# Antibody Fv changes at the surface of an anti-sigma factor antagonist

The antibody Fv covers a mostly helical surface of its target, an anti-sigma factor antagonist, where nonpolar side chains lie among serines and charged residues. All structures and binding outcomes here come from computation, and none has been measured.

Target sequence: MEIEHRKDVKADIMTVKGRMDAITTAEFDKKIEEIIQQKGNTIIVDFSGLDYISSAGLRSILSASKKLKGKGGTIILTALKDVVRDVFEISGFSSILTIHESVEKALVEI

Starting Fv: VH: EVQLVESGGGLIQPGGSLRLSCVVSGFTVSSYAMSWIRQAPGKGLEWVSVIYKSGYIQYADSVKGRFTISRDSSQNTLYLQMNSLRAEDTAVYYCARVERGFHAWGQGTLVTVSS VL: DIQMTQSPSPLSASVGDRVTITCQASQDIYRTLNWYQQKPGKAPKLLIHDASTLQAGVPSRFSGSGSGTDFTFTISSLQPEDIATYYCQQTFDDRWTFGGGTKVEIK

HC and LC denote the binder's heavy and light chains, each numbered sequentially. Every candidate is built on and compared with the baseline, the best design so far.

## HC Tyr52 to Phe

HC Tyr52, in CDR-H2, rests against target Asp86, Val87 and Ile90. Changing it to Phe is predicted to be beneficial, and this candidate becomes the baseline. The ring keeps Asp86 and Ile90 but loses Val87. The hydroxyl appears dispensable, though the contacts do not explain the gain.

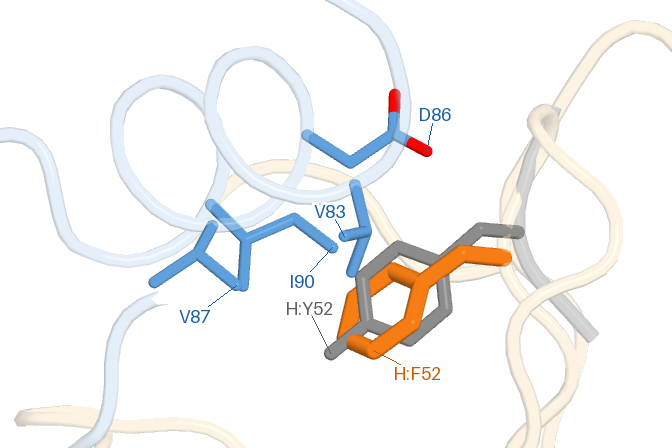
HC Tyr52 (old side chain, gray) to Phe (new, orange), with target Val83, Asp86, Val87 and Ile90 in blue. The close-ups each come from a single predicted structure, whose polar contacts are dashed; the text follows the consensus of the predictions, so the two can differ.

## LC Tyr30 to Arg

In CDR-L1, LC Tyr30 touches target Leu62. Arg in its place is predicted to weaken binding, so Tyr stays. Arg reaches Leu62 and Ile96, but HC Arg100 loses target Gly92 and LC Thr32 loses target Phe93. A flexible, charged side chain probably suits this nonpolar patch less well than a ring.

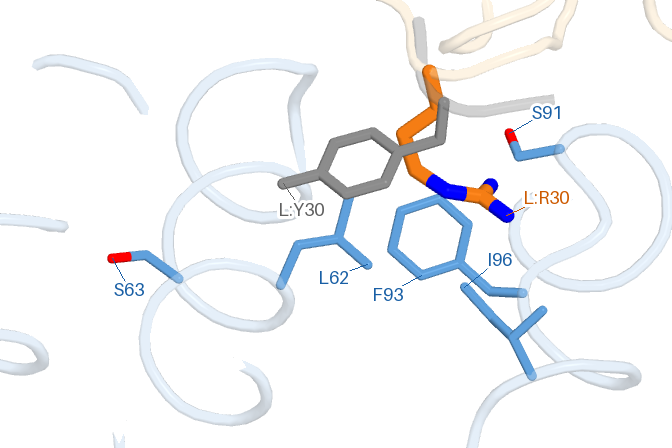
LC Tyr30 to Arg, with target residues including Leu62, Phe93 and Ile96.

## LC Trp96 to Leu

LC Trp96, in CDR-L3, lies against target Ile90. The change to Leu is predicted to be deleterious and is dropped. Leu still meets Ile90, and LC Thr32 gains contact with target Ser91, but the backbone hydrogen bonds from LC Thr91 and Phe92 to that serine disappear. The bulky indole may help position the loop.

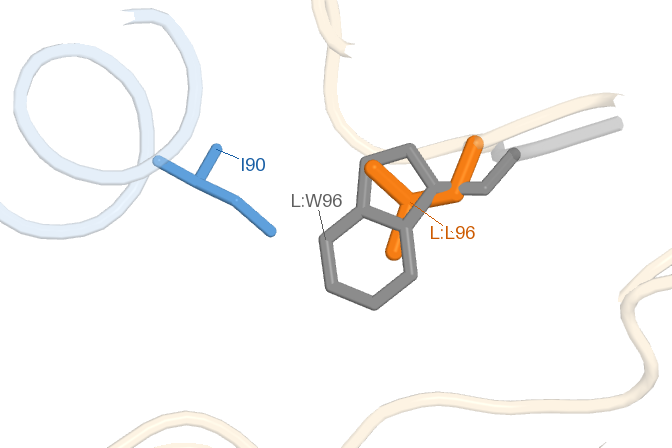
LC Trp96 to Leu, beside target Ile90.

## LC Arg31 to Phe

LC Arg31, in CDR-L1, has no lasting contact with the target. Replacing it with Phe is predicted to strengthen binding, and the change is carried forward.

The new ring covers target Gly92, Phe93 and Ile96. Elsewhere, LC Tyr30 picks up target Phe93, LC Thr32 meets target Ser91, and LC Asp94 hydrogen bonds to target Tyr52. The likely benefit is burial of nonpolar surface that Arg leaves unused.

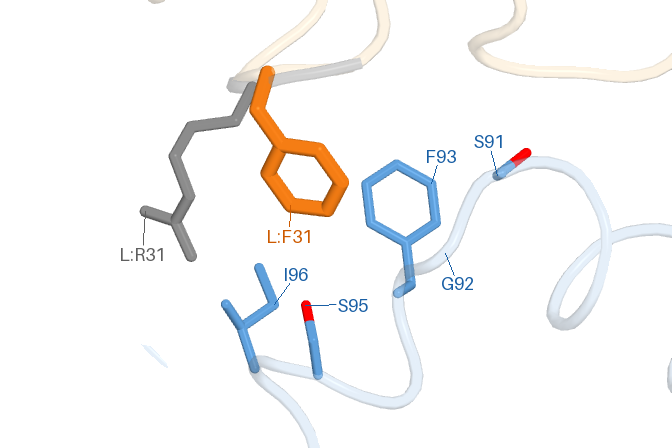
LC Arg31 to Phe, with target residues including Gly92, Phe93 and Ile96.

## LC Arg95 to Pro

LC Arg95 sits in CDR-L3 without a steady partner on the target. Pro here is predicted to be beneficial and joins the baseline.

Pro makes no steady contact either, but LC Asp93 gains a hydrogen bond to target Ser55. Meanwhile, LC Gln27 loses its packing against target Arg59, LC Thr91 its backbone bond to target Ser91, and LC Phe92 its contact with target Leu62. Proline restricts the backbone and may favor a useful loop shape; the contacts alone do not settle the cause.

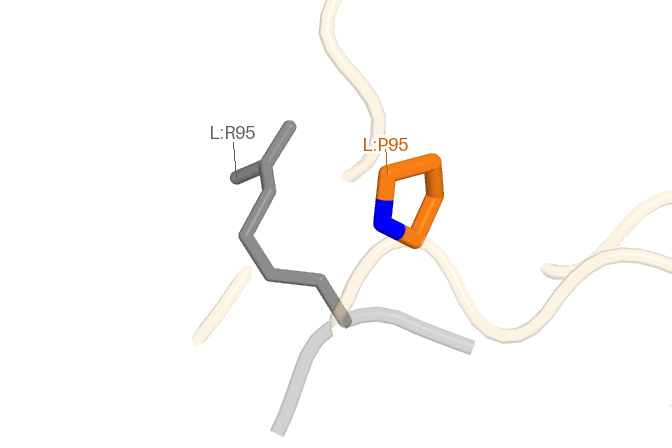
LC Arg95 to Pro, with no target residue near enough to draw.

## LC Asp93 to Asn

LC Asp93, in CDR-L3, both touches and hydrogen bonds to target Ser55. Its amide counterpart, Asn, is predicted to weaken binding and is not kept. Asn stays against Ser55 but lacks the hydrogen bond, plausibly because an amide is a poorer acceptor than a carboxylate.

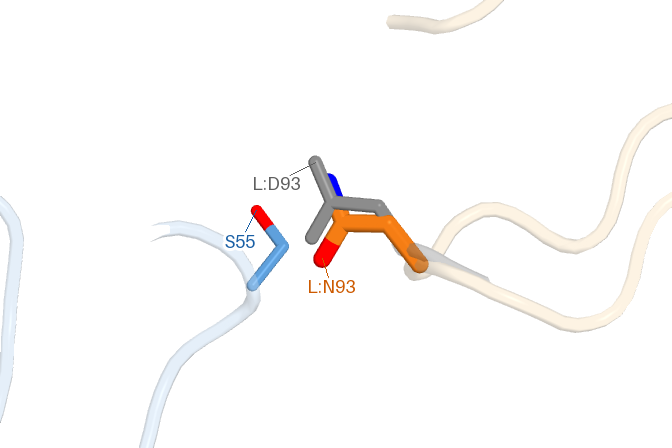
LC Asp93 to Asn, beside target Ser55.

## HC Ile57 to Leu

HC Ile57, in CDR-H2, makes no persistent target contact. Swapping it for Leu is predicted to be neutral, and the baseline stands. Leu also stays clear of the target, which probably leaves the interface indifferent to the altered branching.

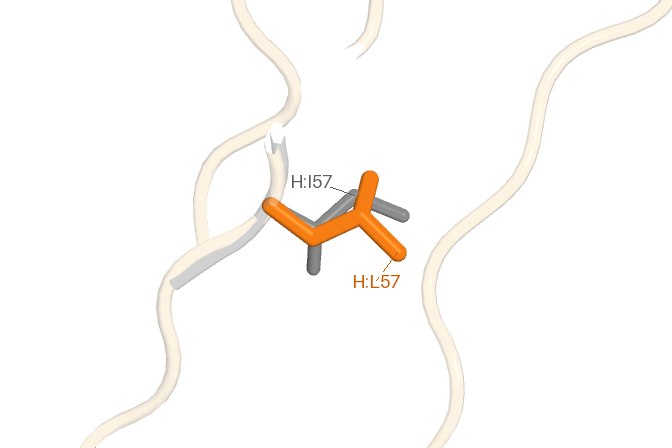
HC Ile57 to Leu, with no target residue close enough to show.

## LC Phe92 to His

From CDR-L3, LC Phe92 nestles among target Ser55, Leu58, Arg59 and Phe93. The His candidate is predicted to be strongly deleterious and is discarded.

His retains only Phe93. LC Gln27 and Asp28 lose their hydrogen bonds to target Arg59, and HC Phe52 leaves target Val83, although HC Arg100 gains a bond to the backbone of target Ile90. The smaller, more polar ring probably fills this hydrophobic site poorly, unsettling contacts on both chains.

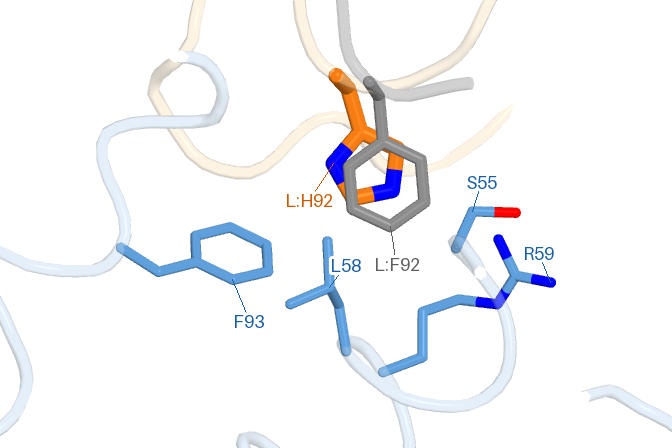
LC Phe92 to His, among target Ser55, Leu58, Arg59 and Phe93.

## HC Phe52 to Tyr

In the current baseline, HC Phe52 contacts target Val83, Asp86 and Ile90. Restoring Tyr is predicted to be neutral, so Phe remains. Tyr touches the same residues. Either ring seems to serve, and the earlier advantage of Phe may depend on the surrounding sequence.

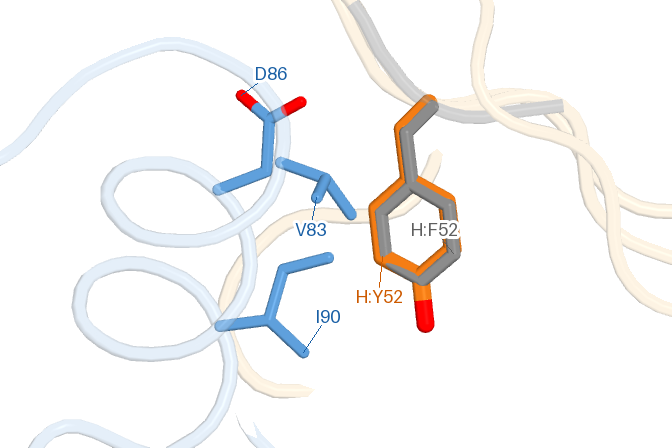
HC Phe52 to Tyr, with target Val83, Asp86 and Ile90.

## LC Asp93 to Ser

This candidate puts Ser in place of LC Asp93, the hydrogen bond partner of target Ser55. Predicted binding is about the same, and Asp is retained. Ser gives up the packing but preserves the bond. Together with the Asn result, this suggests that the bond matters more than the charge.

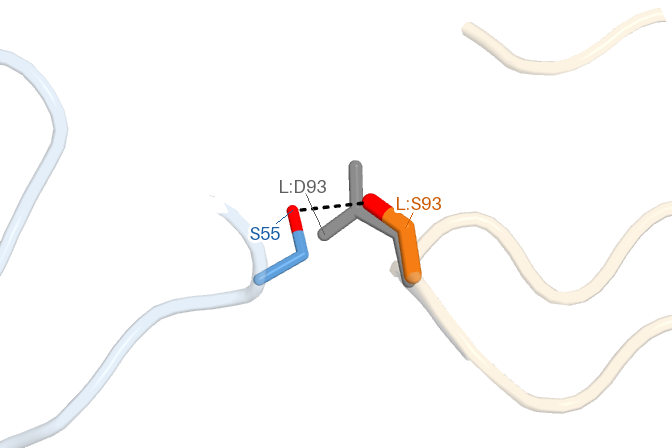
LC Asp93 to Ser, next to target Ser55.

## LC Asp28 to Glu

LC Asp28, in CDR-L1, hydrogen bonds through its backbone to target Arg59. Lengthening it to Glu is predicted to be neutral and leaves the baseline unchanged. The bond persists, presumably because either side chain allows the same main-chain position.

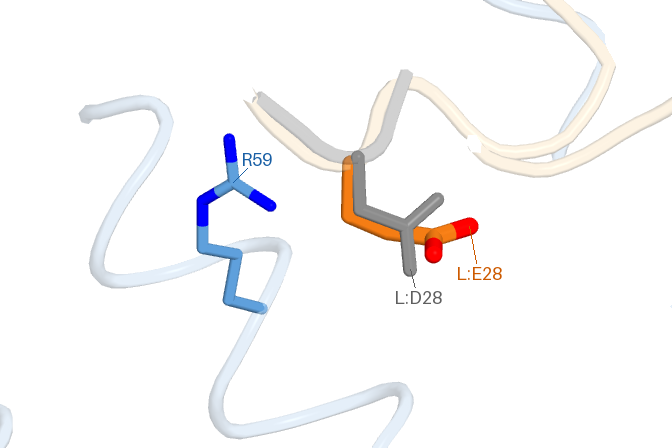
LC Asp28 to Glu, with target Arg59.

## HC Tyr56 to Leu

HC Tyr56, in CDR-H2, leans on target Tyr52 and Val83. With Leu there, binding is predicted to weaken, and the candidate is set aside.

Leu holds Val83 but not Tyr52. Target Val83 gains HC Ser54 and loses HC Phe52 as a neighbor, HC Arg100 loses its bond to the backbone of target Glu89, and LC Thr32 parts from target Ser91. An aromatic ring likely offers reach and a flat face that Leu lacks.

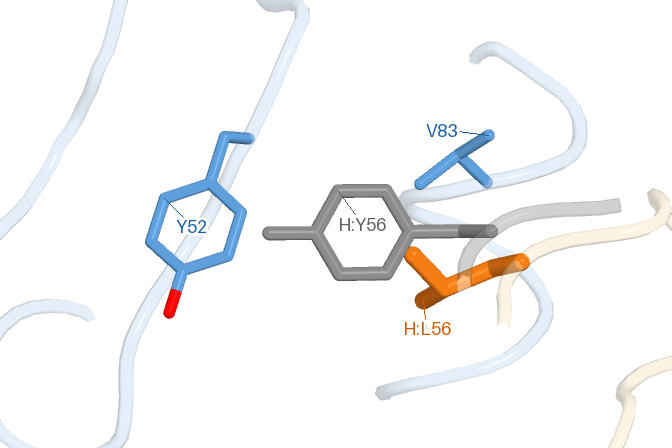
HC Tyr56 to Leu, with target Tyr52 and Val83.

## LC Phe31 to Ile

LC Phe31 lies over target Gly92, Phe93 and Ile96. The change to Ile is predicted to be deleterious, so Phe stays. Like the original Arg, Ile forms no steady contact. Hydrophobicity alone seems insufficient, as the shorter, branched side chain probably cannot reach the patch.

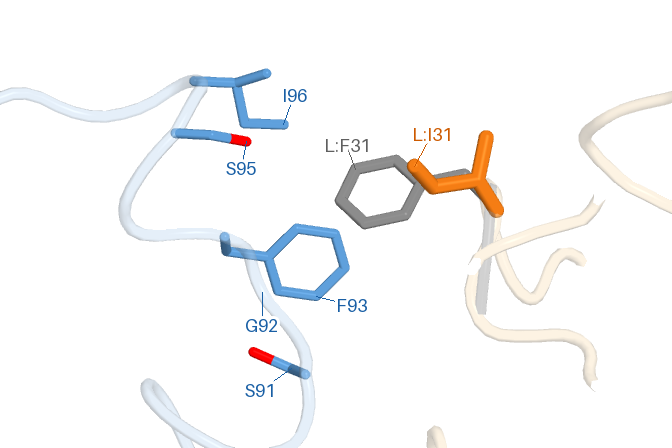
LC Phe31 to Ile, with target Ser91, Gly92, Phe93, Ser95 and Ile96.

## LC Thr32 to Val

LC Thr32, in CDR-L1, abuts target Ser91 and Phe93. Val is predicted to be neutral and is not adopted. It keeps both contacts with a methyl in place of the hydroxyl, suggesting that shape counts for more than polarity here.

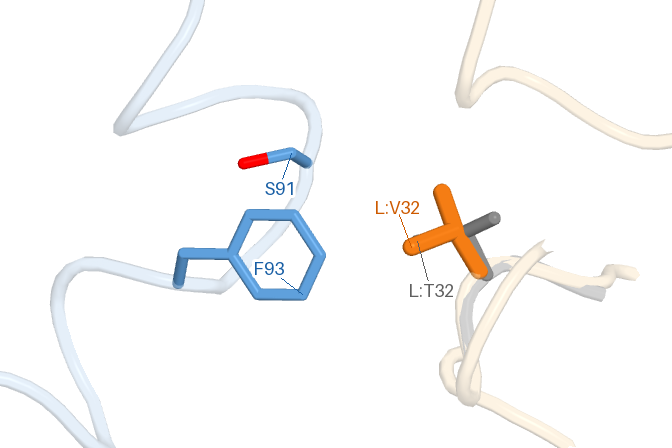
LC Thr32 to Val, beside target Ser91 and Phe93.

## HC Ser54 to Arg

HC Ser54, in CDR-H2, touches target Asp82 and hydrogen bonds to target Asp86 through both backbone and side chain. Arg here is predicted to weaken binding greatly, and Ser is kept.

Arg contacts both aspartates and forms a salt bridge with Asp86, but it forfeits the serine's hydrogen bonds and brings positive charge near target Arg85. HC Phe52 loses target Val83, HC Val98 loses target Ile90, and HC Arg100 loses its bond to the target Glu89 backbone. Bulk and repulsion probably outweigh the new ion pair.

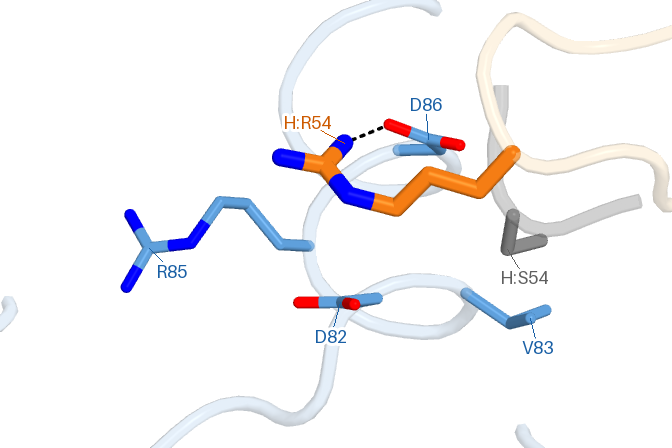
HC Ser54 to Arg, with target Asp82, Val83, Arg85 and Asp86.

## HC Tyr52 to Phe, LC Arg31 to Phe and LC Arg95 to Pro together

The best design carries these three changes. It is predicted to bind far better than the starting Fv, and its interface is modelled with confidence.

Final Fv: VH: EVQLVESGGGLIQPGGSLRLSCVVSGFTVSSYAMSWIRQAPGKGLEWVSVIFKSGYIQYADSVKGRFTISRDSSQNTLYLQMNSLRAEDTAVYYCARVERGFHAWGQGTLVTVSS VL: DIQMTQSPSPLSASVGDRVTITCQASQDIYFTLNWYQQKPGKAPKLLIHDASTLQAGVPSRFSGSGSGTDFTFTISSLQPEDIATYYCQQTFDDPWTFGGGTKVEIK

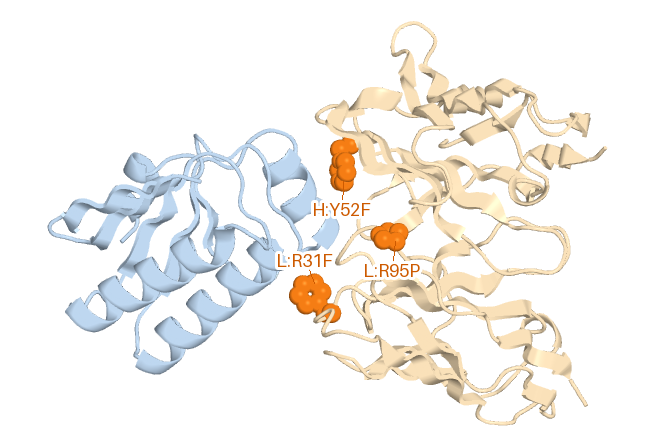
The final complex, with the target pale blue, the binder pale orange and the changed side chains as orange spheres.

## What this target wants from a binder

The predictions favor aromatic rings over the target's nonpolar patch of Leu58, Leu62, Phe93 and Ile96, supplied by LC Phe92, Phe31 and Tyr30. They also favor HC Tyr56 against target Tyr52 and Val83, and LC Trp96 with Phe or Tyr at HC position 52 around target Ile90.

Among polar contacts, they favor a small hydrogen-bonding residue, HC Ser54, at target Asp86, and Asp or Ser at LC position 93 for target Ser55. LC Pro95 appears to help indirectly. The salt bridge from HC Lys53 to target Glu89 is present in both the starting and final designs but is untested.

Conservative changes are tolerated at HC Ile57, LC Asp28 and LC Thr32. The predictions disfavor replacing interface rings with aliphatic or charged side chains, putting His at LC position 92, losing the bond to target Ser55, and placing a bulky positive residue beside target Arg85.